# Designing a minibinder against CutA

The target is the divalent-cation tolerance protein CutA from Alphaproteobacteria.

Target sequence: MNEKLKFFYTTCQNLTEARKLSEVLVKKKIAVCINIIKNIESLYLEKGKIHRSLEVGLIIKTFENKKRIEKSINYYHSYEIPFIAEIKIGDVGKKYLDWAKVSIK

Starting binder sequence: DEPELLRRVLLRDGDDEIRILVYREDEGYLVKVIIAGSPRDSFVFFLPEKYSAREGVELGEAEYRRRKN

Predicted complex (target, then binder):
Amino acid sequence: MNEKLKFFYTTCQNLTEARKLSEVLVKKKIAVCINIIKNIESLYLEKGKIHRSLEVGLIIKTFENKKRIEKSINYYHSYEIPFIAEIKIGDVGKKYLDWAKVSIK
Amino acid sequence: DEPELLRRVLLRDGDDEIRILVYREDEGYLVKVIIAGSPRDSFVFFLPEKYSAREGVELGEAEYRRRKN
């Protein structure tokens, strides 16, 4: 009932910082599991020009309260203003969900 | 509930405005080195209990300067 698995997405500037954030969230059992996605290319406009940067993406799987997980991600993040957003997901496979619930005990 | 901020130091190095923040953690300290307008150059690290919050500031500044050279 309060244990719906949630996905949160954020990005870091490089693998070193992504690993630091991931390790603390997992070690403190704030996150069950984190997928680290290397070589994300970010494109955006700045003063009318396309800018490109390389980032590392994090998919953070958690049972934490939305407000608490967002605060935790932001607190441990090396960016001052990181992008943090929930990704709404459907039903999670039973075997995985059962494992995930045990892992955070 | 709220992070315990122990030190907040503002430094200027040429055009860089650097903020070094030291927070208390269960196993030591979290040190954040934030370079205004340069999120890619900002970083964090953990410091064990045997250090002090003052040393957190010193080590954060030292690492910033190491990366600039």
């Amino acid at each position: 009932m309060n244990e719906k698995l949630k996905f949160f997405y954020t990005t870091c500037q490089n693998l070193t910082e992504a690993r630091k954030l991931s390790e603390v969230l997992v070690k403190k059992k704030i996150a069950v599991c984190i997928n680290i996605i290397k070589n994300i290319e970010s494109l955006y406009l700045e003063k009318g020009k396309i800018h490109r940067s390389l980032e590392v993406g994090l998919i953070i799987k958690t049972f934490e309260n939305k407000k608490r997980i967002e605060k935790s991600i932001n607190y441990y993040h090396s960016y001052e203003i990181p992008f943090i957003a929930e990704i709404k997901i459907g039903d999670v496979g039973k075997k995985y969900l059962d494992w995930a619930k045990v892992s955070i005990k | 509930d709220e992070p315990e901020l122990l030190r907040r130091v503002l430094l200027r190095d040429g055009d860089d405005e650097i903020r070094i923040l030291v927070y208390r953690e269960d196993e030591g300290y979290l040190v954040k080195v934030i370079i205004a307008g340069s999120p890619r150059d900002s970083f964090v690290f953990f410091l064990p209990e045997k250090y002090s919050a003052r040393e957190g500031v010193e080590l954060g500044e030292a690492e910033y300067r190491r990366r600039k050279n």

Every structure and effect described here comes from computational prediction, not from measurement.

## 1. D26S

Problem: Briefly, what does D26S do to binding?

Solution: It has essentially no predicted effect. The binder's loop residue D26 forms a salt bridge with target K28, which serine only grazes. That bridge seems dispensable, perhaps because binder E25 also pairs with K28. The starting design remains the running best.

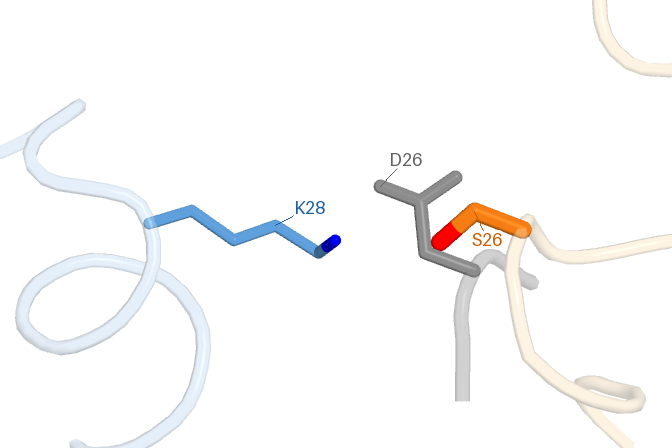
D26S beside target K28, with the old side chain in gray, the new one in orange and target residues in blue. Throughout, dashed lines are the polar contacts of just the one model drawn; some don't hold up in repeat predictions, and the text doesn't count them.

## 2. I34K

Problem: Should the I34K mutant bind worse than the running best, or at least as well?

Solution: Far worse, by prediction. I34, on the binder's third strand, packs against target E80. Lysine might seem a natural partner for glutamate, yet the mutant has no reliable docking arrangement. The site probably needs nonpolar packing more than another charge. I34 stays.

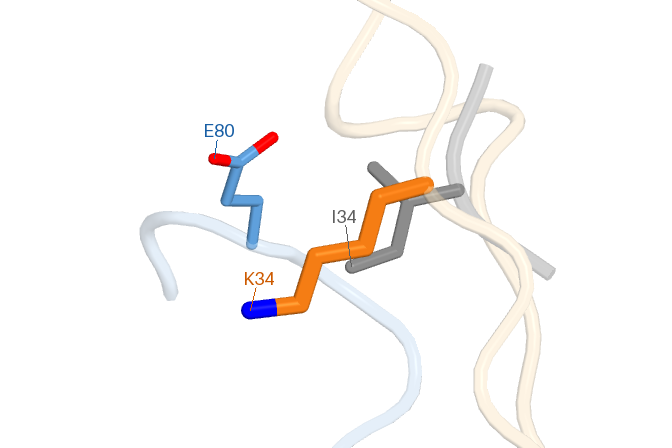
I34K beside target E80.

## 3. V44N

Problem: Up, down or flat: how does V44N affect binding?

Solution: Flat, as modelled. V44, on the binder's fourth strand, packs against target S78 and hydrogen-bonds through its backbone to E17 and K20. Asparagine keeps the K20 backbone bond, loses the other contacts, and adds bonds to K20 and the backbone of Y76 and H77. Binder K32 and P39 also shift their contacts. Gains and losses apparently cancel, and V44 stays.

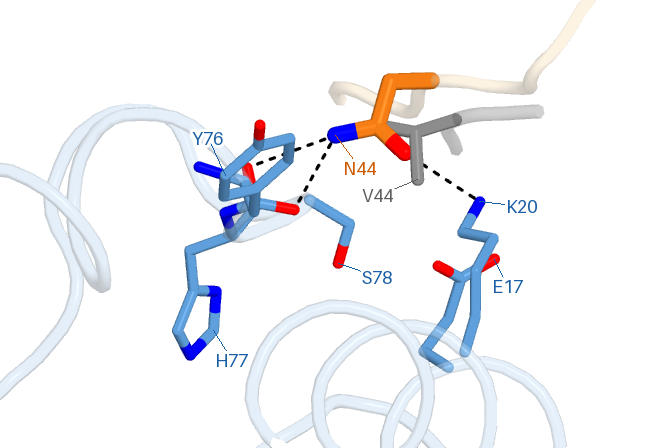
V44N among target E17, K20, Y76, H77 and S78.

## 4. K32R

Problem: If K32R were the only difference from the running best, would binding remain the same?

Solution: No, it is predicted to decrease. From the binder's third strand, K32 hydrogen-bonds to the backbone of target N74, Y75 and H77. Arginine preserves the charge but leaves the pose uncertain. Lysine's compact amino group may fit among these carbonyls better than a broad guanidinium. K32 is retained.

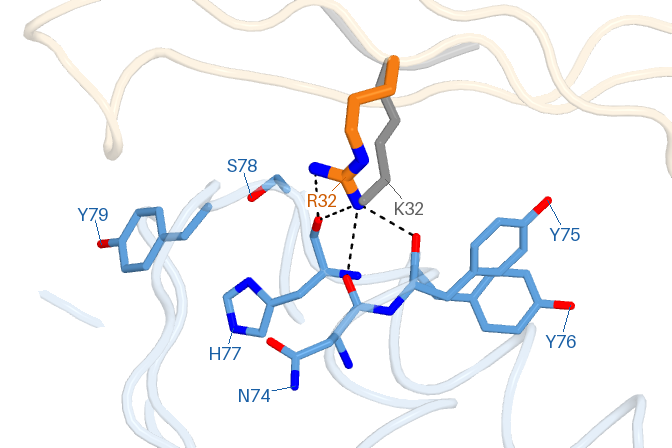
K32R beside target residues N74 through Y79.

## 5. R19L

Problem: What does R19L do to binding?

Solution: It impairs predicted binding. R19, on the binder's second strand, forms a salt bridge with target E80. Leucine cannot supply that charge, which may explain why the mutant cannot be placed with confidence. R19 stays.

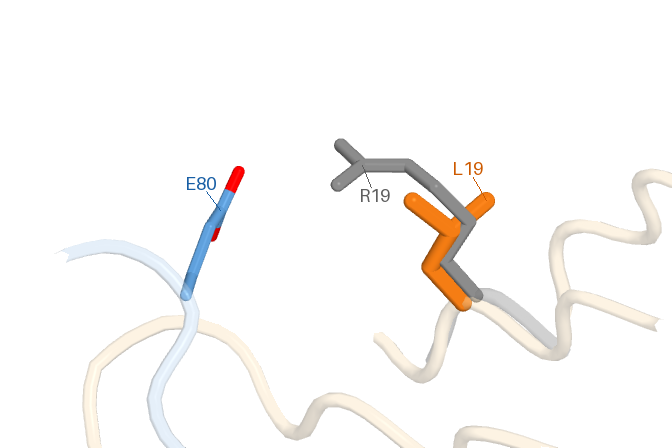
R19L beside target E80.

## 6. P3F and S42A

Problem: Should the P3F, S42A mutant bind worse than the running best, or at least as well?

Solution: It is expected to bind worse. Both substitutions lie in binder loops. Phenylalanine keeps proline's packing on target Y75 and also reaches K71, while alanine keeps serine's backbone bond to target Q13. Elsewhere, however, binder P39 loses its packing on Y79, and binder R40 its bond to the L54 backbone. Neither substitution can be singled out, and neither is kept.

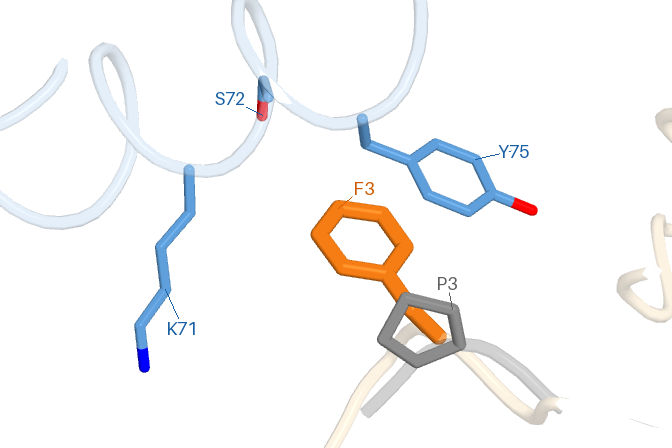
P3F beside target K71, S72 and Y75.

## 7. R40K

Problem: Does R40K send binding up or down, or leave it flat?

Solution: Predicted binding goes up. The binder's loop residue R40 packs against target Q13 and hydrogen-bonds to the L54 backbone. Lysine keeps the packing but trades that bond for one to S53 and a salt bridge with E55. The new charge pair plausibly explains the gain, and this mutant becomes the running best.

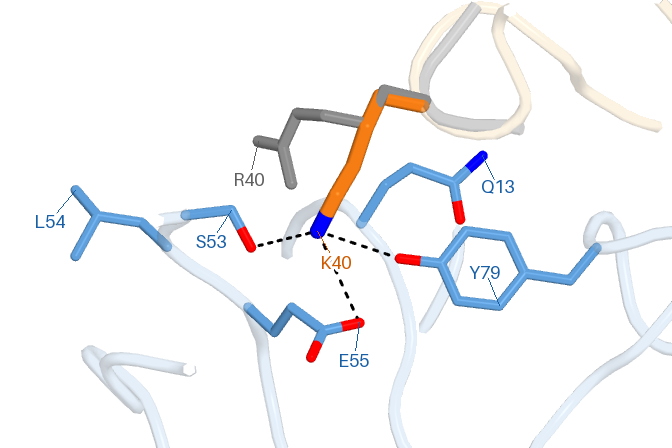
R40K among target Q13, S53, L54, E55 and Y79.

## 8. E25L

Problem: With E25L as the only change, would binding remain the same?

Solution: No, it is predicted to fall sharply. The binder's loop residue E25 pairs with target K28, hydrogen-bonds to Y75 and Y76, and packs against Y76. Leucine could offer only packing, and no dependable pose emerges. The carboxylate appears to be an anchor, so E25 stays.

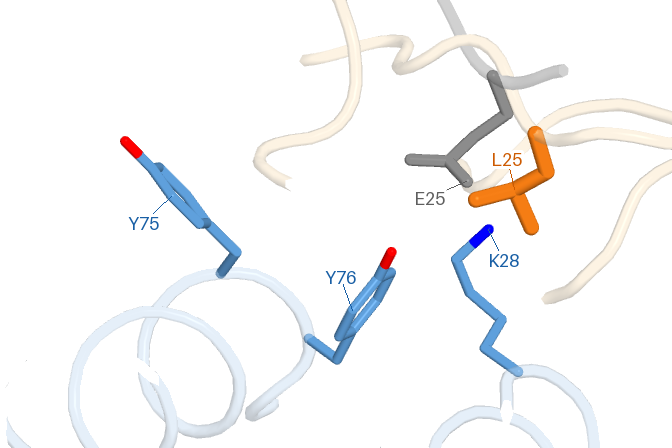
E25L beside target K28, Y75 and Y76.

## 9. K40N and S42E

Problem: Briefly, what do K40N and S42E together do to binding?

Solution: They severely impair predicted binding, leaving the pose unresolved. In this binder loop, K40 contacts target Q13, S53 and E55, and the S42 backbone bonds to Q13. Asparagine cannot form the E55 salt bridge, and glutamate adds negative charge near an acidic patch. Either could be responsible, and both are dropped.

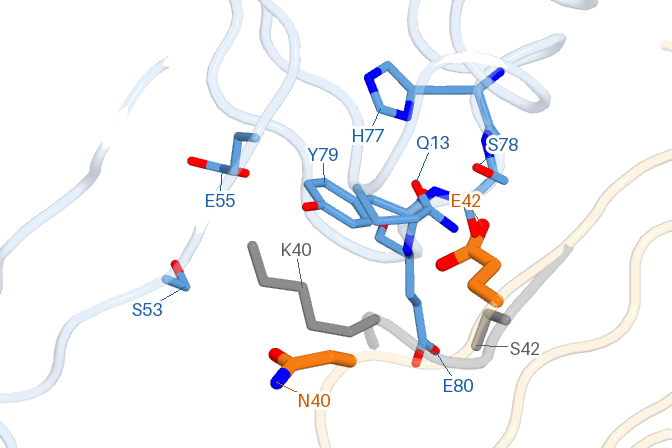
K40N and S42E overlaid on the earlier design's pose, with target Q13, S53, E55 and H77 through E80.

## 10. L30V and F46M

Problem: Should the L30V, F46M mutant bind worse than the running best, or at least as well?

Solution: The prediction is much worse, with no trustworthy pose. On adjacent binder strands, L30 packs against target Y75 and Y76, and F46 against target V24 and Y76. Valine is shorter and methionine lacks a ring, so together they may underfill this hydrophobic patch. Their separate effects are unknown, and neither is kept.

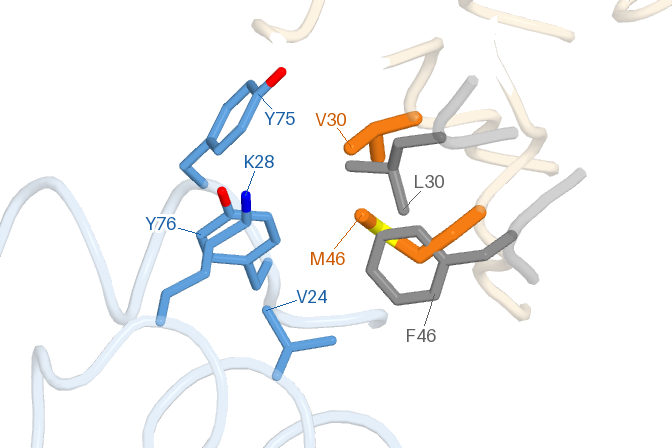
L30V and F46M beside target V24, K28, Y75 and Y76.

## 11. K40D

Problem: Up, down or flat: how does K40D affect binding?

Solution: Down, as computed. Aspartate in this binder loop still packs against target Q13 and gains a hydrogen bond to Y79, but loses the S53 bond and E55 salt bridge. The new bond seems a poor exchange for the charge pair. K40 stays.

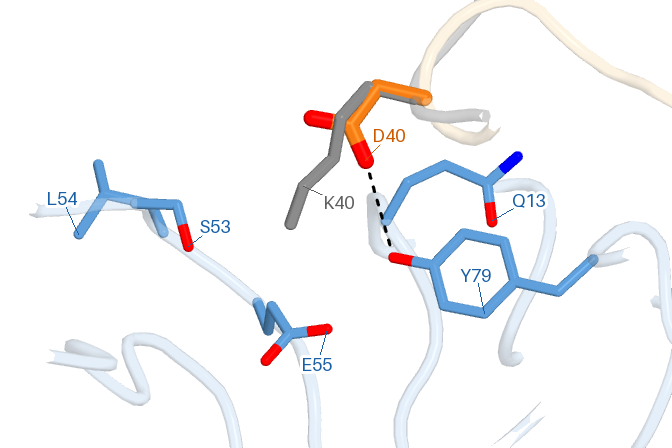
K40D among target Q13, S53, L54, E55 and Y79.

## 12. R19E and K32D

Problem: If R19E and K32D were the only differences from the running best, would binding remain the same?

Solution: No, a large decrease is predicted, and docking becomes uncertain. Binder R19 pairs with target E80, while binder K32 bonds to the backbone of Y75 and H77. Acids would probably repel the carboxylate and cannot donate hydrogen bonds to the carbonyls. The shares of the loss are unknown, and both substitutions are discarded.

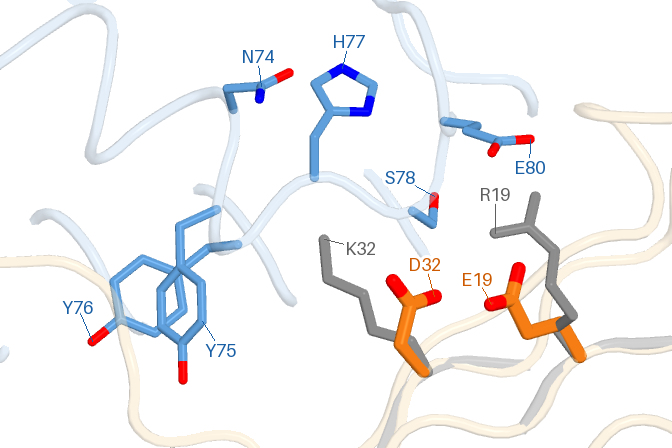
R19E and K32D overlaid on the earlier design's pose, with target N74 through S78 and E80.

## 13. I34L and A36P

Problem: In short, what do I34L and A36P do to binding?

Solution: They improve predicted binding. On the binder's third strand, leucine packs against target E80 as isoleucine does. In the following loop, alanine has no lasting target contact, and proline just brushes E80. The contacts hardly explain the gain. Leucine may fit better, or proline may stiffen the loop. Both enter the running best.

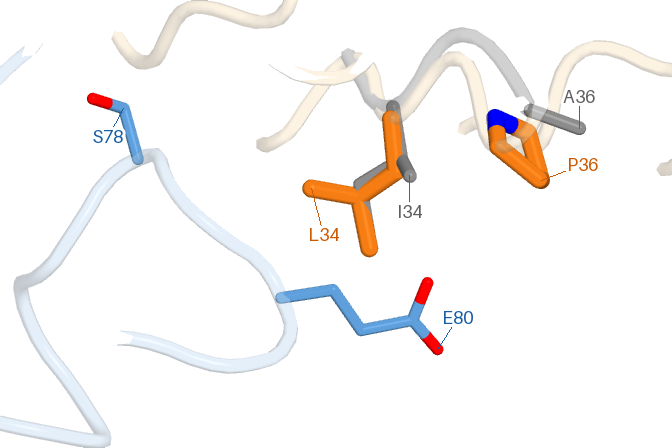
I34L and A36P beside target S78 and E80.

## 14. P39I and S42Y

Problem: Should the P39I, S42Y mutant bind worse than the running best, or at least as well?

Solution: It is modelled to bind far worse, without a convincing pose. The binder's loop residue P39 only skims target Q13 and Y79, while the S42 backbone bonds to Q13. Losing proline may loosen the loop, or tyrosine may crowd it. This mutant cannot tell us which, and both substitutions are set aside.

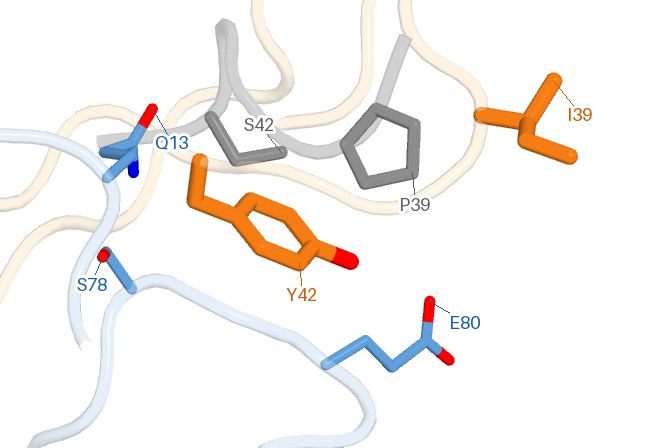
P39I and S42Y beside target Q13, S78 and E80.

## 15. R24V

Problem: Does R24V send binding up or down, or leave it flat?

Solution: The prediction is flat. At this position on the binder's second strand, both arginine and valine make only glancing contact with target Y75, so there is probably little to gain or lose. R24 stays.

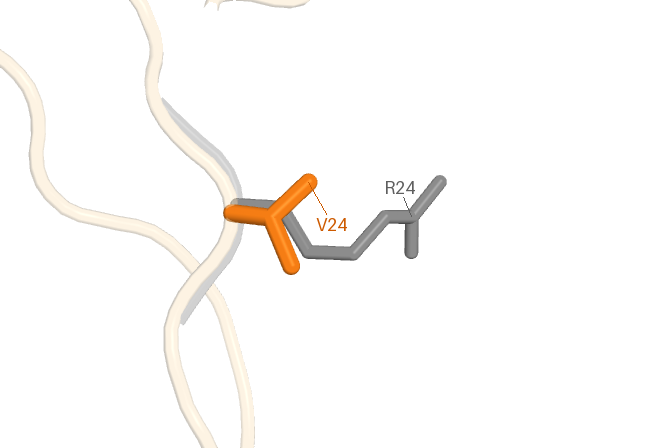
R24V, with no target residue near enough to be drawn.

## 16. K40R

Problem: With K40R as the only change, would binding remain the same?

Solution: No, predicted binding decreases. Both side chains pack against target Q13 and S53, but arginine bonds to the L54 backbone instead of pairing with E55. As in mutant 7, the geometry of the positive group seems to matter. K40 stays.

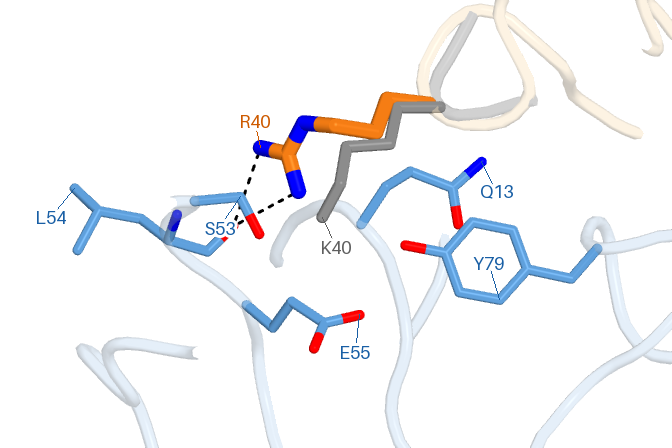
K40R among target Q13, S53, L54, E55 and Y79.

## 17. L30F

Problem: Briefly, what does L30F do to binding?

Solution: It improves predicted binding. On the binder's third strand, phenylalanine packs against the same target residues as leucine, Y75 and Y76. Its larger aromatic surface may cover the tyrosines more fully. This mutant becomes the running best.

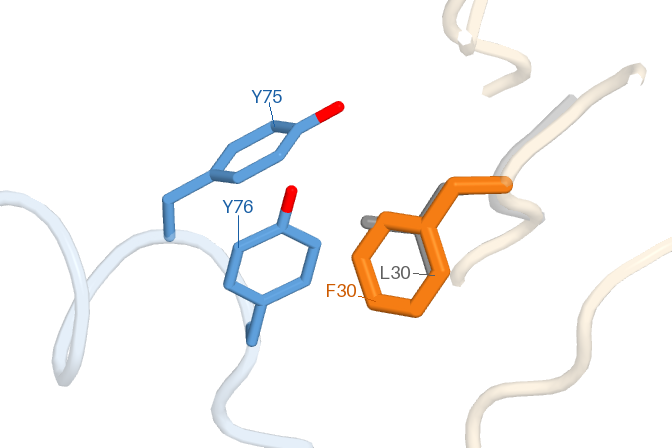
L30F beside target Y75 and Y76.

## What the predictions favor

The overall best design carries L30F, I34L, A36P and R40K. It has a confidently modelled interface and is predicted to bind far better than the starting design.

Final binder sequence: DEPELLRRVLLRDGDDEIRILVYREDEGYFVKVLIPGSPKDSFVFFLPEKYSAREGVELGEAEYRRRKN

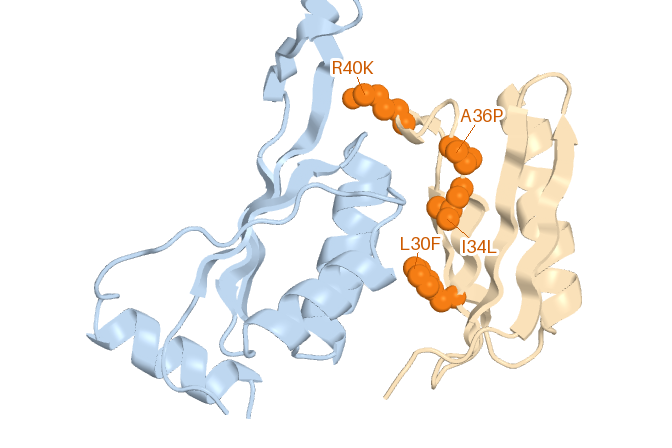
The final complex, with the target in pale blue, the binder in pale orange and side chains that differ from the start as orange spheres.

Around target V24, Y75 and Y76, the predictions favor generous hydrophobic packing, supplied by binder F30 and F46. Beside them, binder position 25 calls for a carboxylate that engages target K28 and both tyrosines.

Positive charges need careful placement. Arginine at binder position 19 pairs with target E80, lysine at 32 meets the backbone of N74, Y75 and H77, and lysine at 40 reaches S53 and E55. Binder position 34 favors a nonpolar side chain, with leucine best when accompanied by P36. Positions 24, 26 and 44 tolerate the substitutions tried.

The predictions argue against removing or reversing the anchoring charges, using arginine at 32 or 40, and placing lysine at 34. They also discourage trimming the side chains at 30 and 46 together, and combining substitutions in the binder loop from 39 to 42, where P39, K40 and S42 remain the favored set.